# Variants of a minibinder against IsdG

The target is the heme-degrading monooxygenase IsdG from Bacillales.

Target sequence: MITVTNRMHVKKGMGEKMAPMFTKPGPLQTFEGFHRVEVLVSTQFEDYDEMNVVMYWDNEQSFGAWRESDAFKQAHKRPDGGEPNPDSPMIKSQNIIAKVVAEISK

Starting binder sequence: MTELQRLQKEAEELYKEFEKKLPQRDVELMIYPYNMMAERFNQVESGELDSPEDKAELKEFLEETISVLKEMLASA

A model of the two together, with the target as the first chain:
Amino acid sequence: MITVTNRMHVKKGMGEKMAPMFTKPGPLQTFEGFHRVEVLVSTQFEDYDEMNVVMYWDNEQSFGAWRESDAFKQAHKRPDGGEPNPDSPMIKSQNIIAKVVAEISK
Amino acid sequence: MTELQRLQKEAEELYKEFEKKLPQRDVELMIYPYNMMAERFNQVESGELDSPEDKAELKEFLEETISVLKEMLASA
């Protein structure tokens, strides 16, 4: 199990307003190894909110299949039909891949 | 023009203004949500999704997108 997190800074109050837009039903749910997406908002900071869009995948290979898909390309296509920008400084600096190596639950 | 077509046109016009006026980082925040909304609109327009529930969900998505874009533009 891995997490893939887009960590973002947004204007105060904007994270909770934007969160439903990241959890709409869509093609992501049809991919093998996709488990869930959740949006976490931290309001503890003075000048911004921190918004984390956290995806849960079986492994990097299953996430990689989504990332290479036409569905992913369409979802990240710039207006006017441009290619996705995977090397955007904001996207690259906020994209965190982590392995779940230990857990406890109730 | 249908209500969904009018809302889509409004969202598109706001998104173009948003892209011109706001910093690149704010634009990058909206690429995924906007494209998901636009794809859902195309699916409804083509008849791929045609239930009343699909149309209601699209309307909500359009209104959320417009509201977010307006708020970000107002703070520019």

All structures and binding effects here are computed rather than measured, so they may be mistaken.

## 1. P to Q at position 33

In the starting design, P33 on the binder's second helix rests against the target's M21 and F22. With glutamine there, the mutant is predicted to bind more weakly and is set aside. No reliable pose emerges, but a flexible polar side chain is probably a poor substitute for a compact ring on this hydrophobic patch.

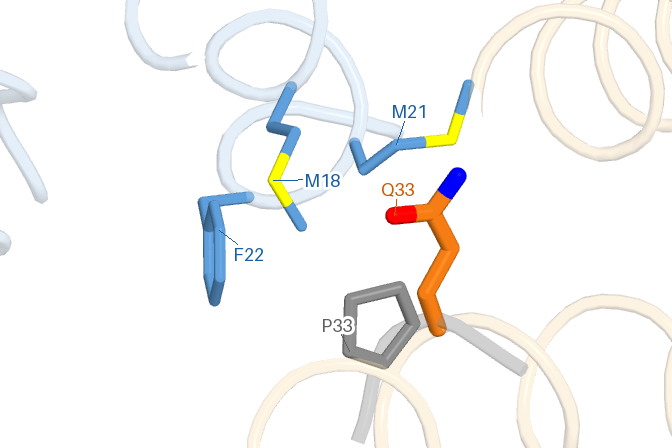
P to Q at position 33 near target M18, M21 and F22, with the old side chain gray, the new one orange and target residues blue. Throughout, dashed lines are the polar contacts of just the one model drawn; the discussion ignores those that don't recur across predictions.

## 2. Y to D at position 32

The neighboring Y32 lies against target F22, A75 and H76. Aspartate is predicted to weaken binding, so tyrosine stays. The mutant cannot be placed with confidence; presumably a short, charged group suits a largely nonpolar site badly.

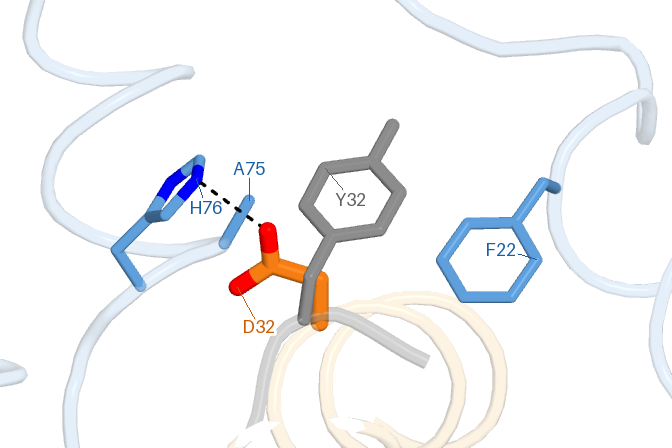
Y to D at position 32, with target F22, A75 and H76.

## 3. E to D at position 28 and T to L at position 65

Binder E28, on helix 2, forms a salt bridge with target R78, while T65, on helix 3, touches target M21. The mutant scores about level with the working design and is not kept. D28 trades the bridge for a hydrogen bond to target S88, L65 still meets M21, and binder M36 loses target A75. The changes may each be neutral, or they may cancel.

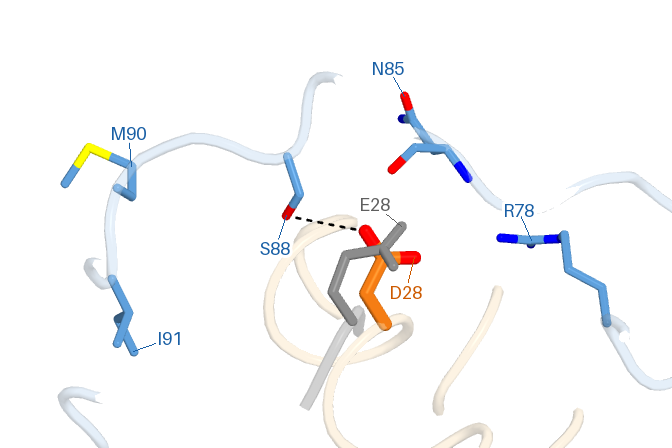
E to D at position 28, with target R78, N85, S88 and M90.

## 4. Y to W at position 32

Tryptophan replaces the tyrosine that contacts target F22, A75 and H76. Predicted affinity is essentially unchanged, and Y32 remains. The larger ring keeps A75 and H76 and reaches target L28 instead of F22, while binder M36 loses A75. Set beside the aspartate result, this suggests that aromatic bulk matters more than the particular ring.

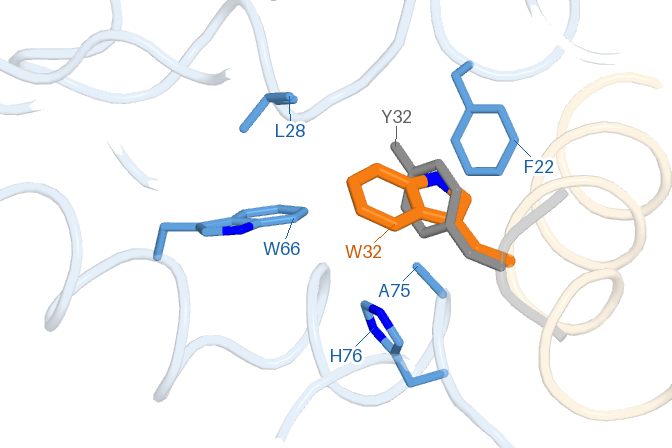
Y to W at position 32, among target F22, L28, W66, A75 and H76.

## 5. I to A at position 31 and M to Q at position 36

On helix 2, I31 leans on target H76 and R78, and M36 on target P27 and A75. The modelled interface is about as good as before, and neither change is retained. Both new residues merely graze the target, and binder V68 loses target M14. The thinner contacts do not explain the even result.

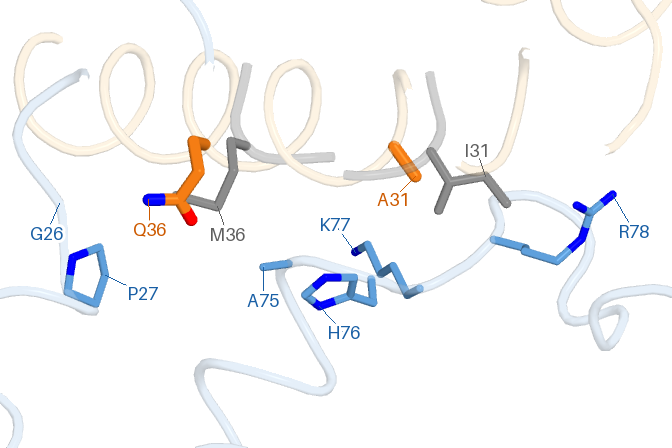
I to A at position 31 and M to Q at position 36, with target P27, A75, H76 and R78.

## 6. Q to K at position 24

Binder Q24, on helix 2, only brushes target R78. Lysine makes no appreciable difference to predicted binding, so the starting sequence remains the working design. The new side chain scarcely reaches target N85, and the position is probably too peripheral for either residue to matter.

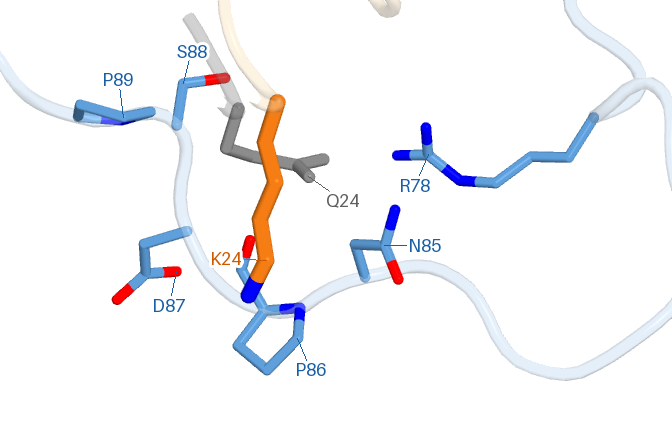
Q to K at position 24, near target R78 and N85 through P89.

## 7. R to Y at position 25

R25, also on helix 2, has no lasting contact with the target. The tyrosine mutant is predicted to bind more tightly and becomes the working design. Y25 hydrogen-bonds to the backbone of target H9 and lies against H9 and M90. The gain likely comes from extending the interface to this strand, with a ring for packing and a hydroxyl for the backbone.

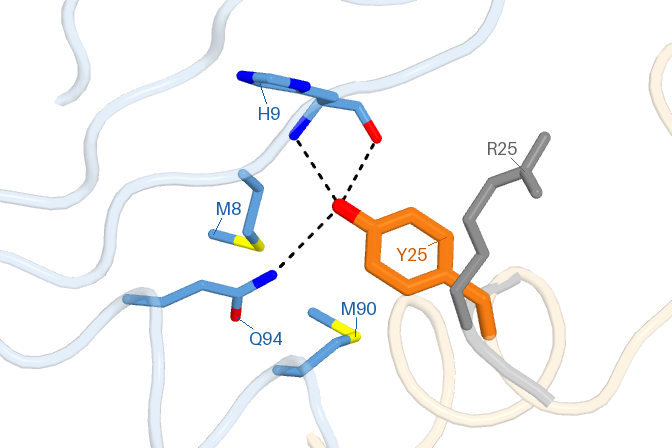
R to Y at position 25, with target M8, H9, M90 and Q94.

## 8. E to V at position 19 and E to I at position 57

In the working design, E19 on helix 1 touches target P79, and E57 on helix 3 just skims target P25. Predicted affinity increases, and both changes carry forward. V19 keeps the P79 contact and I57 settles onto P25. Binder I31 also reaches P79, and binder E60 gains a salt bridge to target K24. Aliphatic side chains plausibly suit proline rings better than carboxylates do, though neither change can be credited alone.

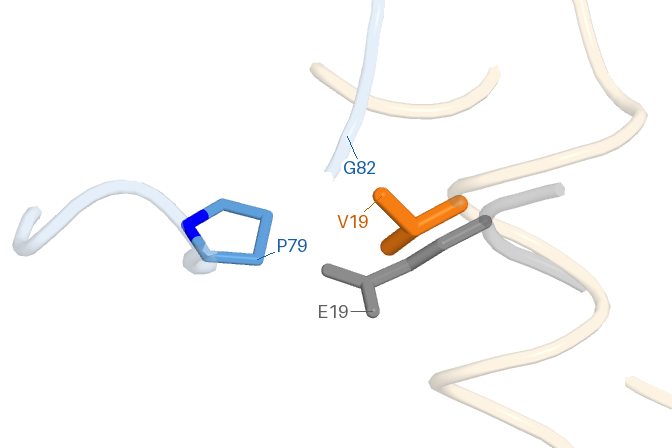
E to V at position 19, beside target P79 and G82.

## 9. I to Y at position 57

Tyrosine takes the place of the isoleucine resting on target P25. This mutant scores far below the working design and is dropped. Y57 contacts both K24 and P25 of the target, but the bridge from binder E60 to K24 disappears. The ring may crowd the lysine away from its partner.

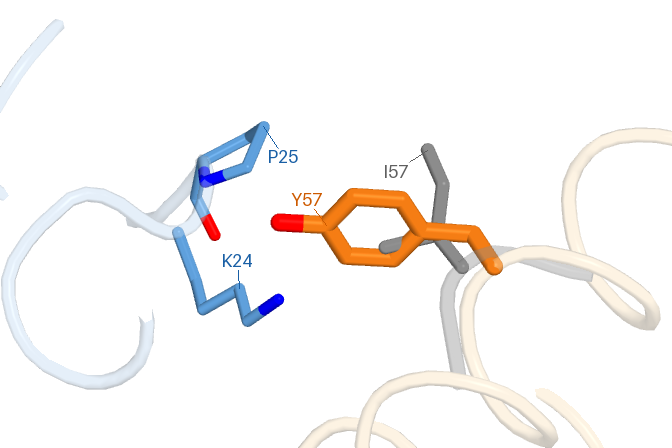
I to Y at position 57, with target K24 and P25.

## 10. E to Y at position 60

E60, on helix 3, pairs with target K24. With tyrosine there, the modelled interface deteriorates sharply, so glutamate stays. Y60 finds no stable contact, and binder I57, F61 and V68 lose target P25, M21 and M14, respectively. Although binder F61 picks up P25 and E64 picks up M21, the rearrangement suggests that the salt bridge helps seat helix 3.

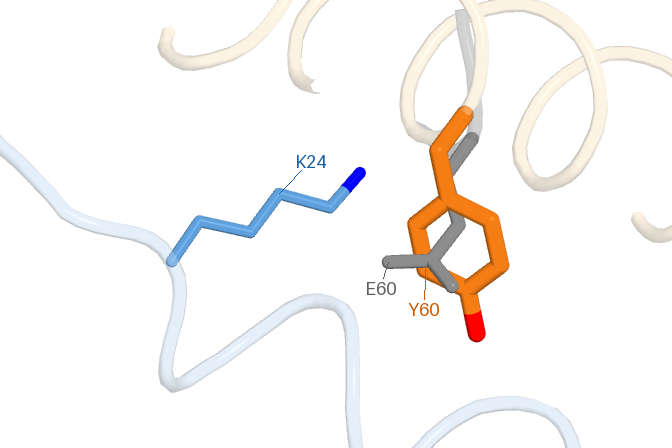
E to Y at position 60, with target K24.

## 11. R to W at position 40

R40, on helix 2, donates a hydrogen bond to the backbone of target P25. Predicted affinity decreases with tryptophan, and the change is discarded. W40 lies against P25 without that bond, and the nonpolar contact apparently does not make up for it.

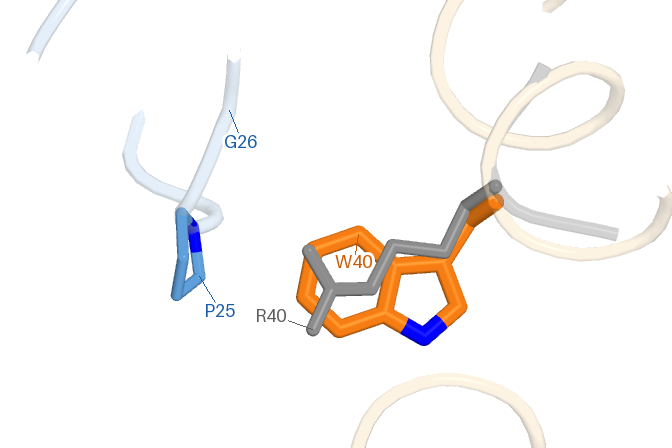
R to W at position 40, near target P25 and G26.

## 12. E to L at position 28

Here leucine replaces the glutamate bridged to target R78. The mutant is predicted to bind more weakly, so E28 stays. Leucine hardly reaches R78. Aspartate also gave up this bridge in mutant 3, without a net penalty, but it found a hydrogen bond and came with another change. Some polar partnership therefore seems useful here.

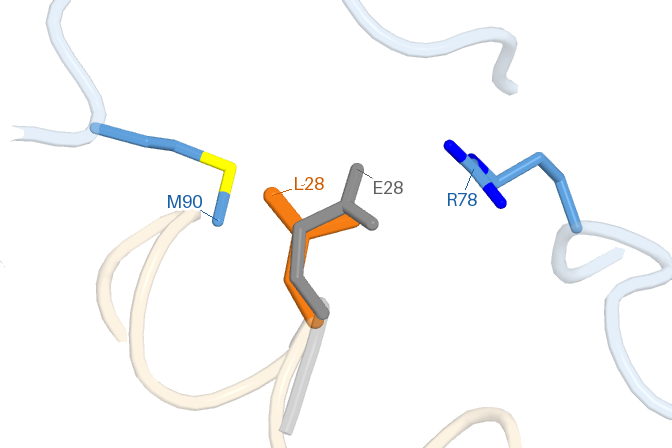
E to L at position 28, with target R78 and M90.

## 13. L to M at position 29 and F to Y at position 61

L29, on helix 2, now sits against target M8 and V10, and F61, on helix 3, against target M21 and K24. Together the changes are predicted to weaken binding greatly, and neither is kept. Both new residues retain those partners, and Y61 even adds a hydrogen bond to the M21 backbone. The contacts neither explain the loss nor reveal which change causes it.

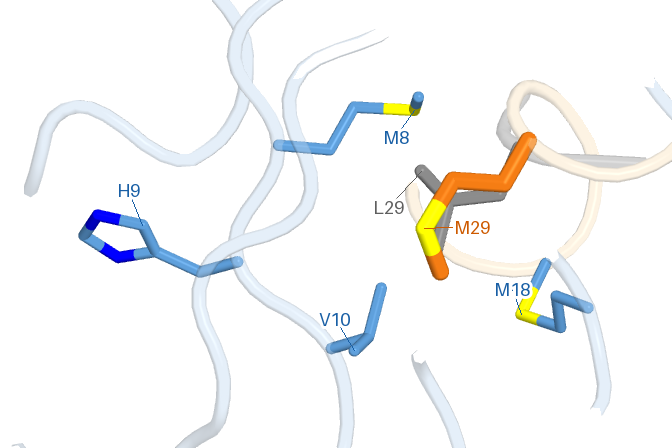
L to M at position 29, with target M8, H9, V10 and M18.

## 14. V to K at position 19

The valine touching target P79 becomes lysine. The result scores below the working design, which keeps V19. K19 still meets P79, so the contacts give no clear cause. As with the earlier glutamate, a long, charged side chain may cover the proline less effectively than valine.

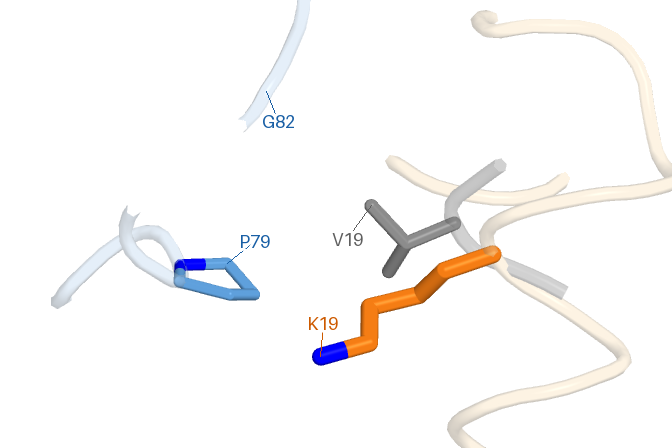
V to K at position 19, beside target P79 and G82.

## 15. L to I at position 29

The leucine against target M8 and V10 is exchanged for its isomer. The modelled interface improves, making this the working design. I29 keeps only M8, and binder I31 loses target R78, so added contacts cannot account for the gain. Branching closer to the backbone may simply fit better against the target's strand.

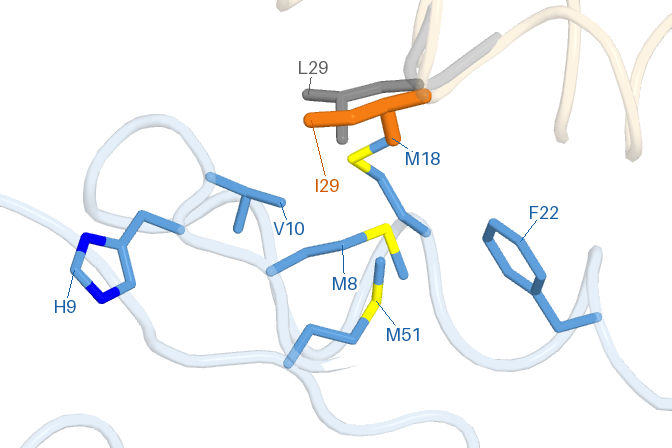
L to I at position 29, among target M8, V10, M18, F22 and M51.

## 16. I to Y at position 29 and I to L at position 31

Binder I29 touches target M8, while I31 lies between target H76 and P79. Predicted affinity decreases steeply, and both isoleucines stay. Y29 reaches target M8 and V10, L31 leaves its former partners for target R78, and binder Y32 gains target W66. Excess bulk at 29 or the shifted packing at 31 could be responsible; this mutant cannot separate them.

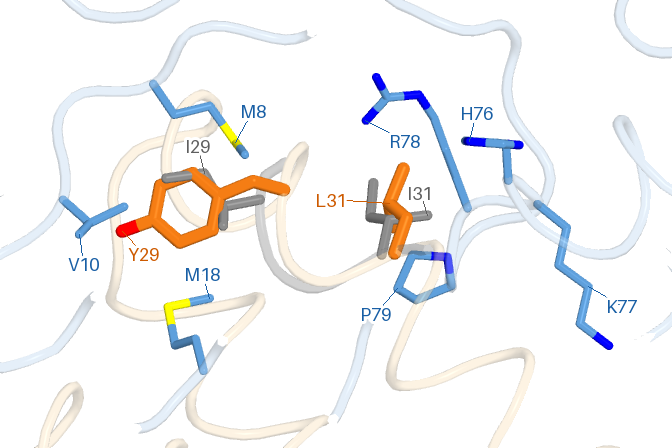
I to Y at position 29 and I to L at position 31, with target M8, V10, H76, R78 and P79.

## 17. V to F at position 19

Phenylalanine replaces the helix 1 valine on target P79. The mutant is predicted to bind much more weakly and is set aside. F19 still touches P79, and binder Y34 joins it there, but binder Y15 loses that proline. Binder Y25 also loses its hydrogen bond to target H9, and binder M36 leaves target P27. The large ring probably shifts the binder enough to disturb distant contacts.

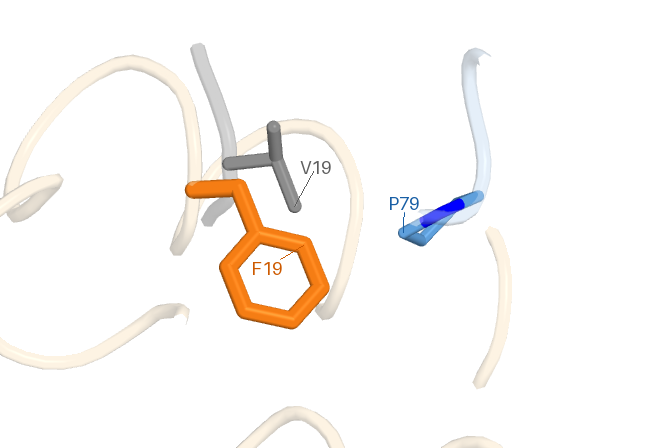
V to F at position 19, with target P79.

## The best design and what the predictions favor

Mutant 15 is the best overall, scoring far above the start with a confidently predicted interface. It carries E to V at position 19, R to Y at position 25, L to I at position 29 and E to I at position 57.

Final sequence: MTELQRLQKEAEELYKEFVKKLPQYDVEIMIYPYNMMAERFNQVESGELDSPEDKAILKEFLEETISVLKEMLASA

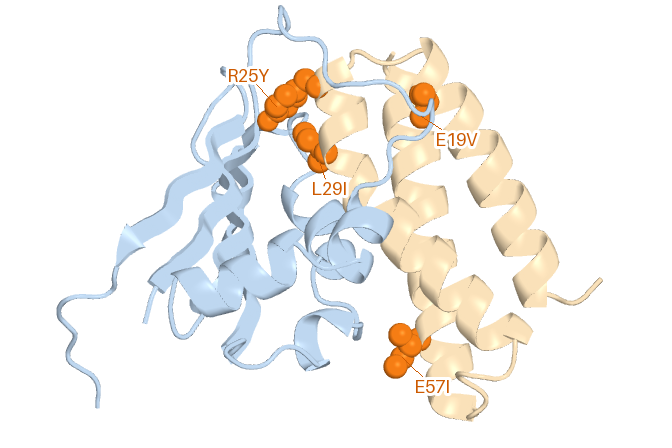
The final complex, with the target pale blue, the binder pale orange and side chains that differ from the start as orange spheres.

The predictions favor a hydrophobic center on binder helix 2: proline at 33 against target M21 and F22, an aromatic at 32 against target A75 and H76, and isoleucine at 29 against target M8. Binder M30, F61 and V68 extend this surface around target M21, though none is varied alone.

Around that center, they favor polar anchors: tyrosine at 25 and arginine at 40 for the target backbone at H9 and P25, and glutamates at 28 and 60 for target R78 and K24. The target's P79 and P25 appear best matched by compact aliphatic residues, valine at 19 and isoleucine at 57.

They disfavor aromatic bulk at binder positions 19 and 57, charge at 19, a small acid at 32, a flexible polar residue at 33, and exchanging the charged anchors for hydrophobic or aromatic side chains.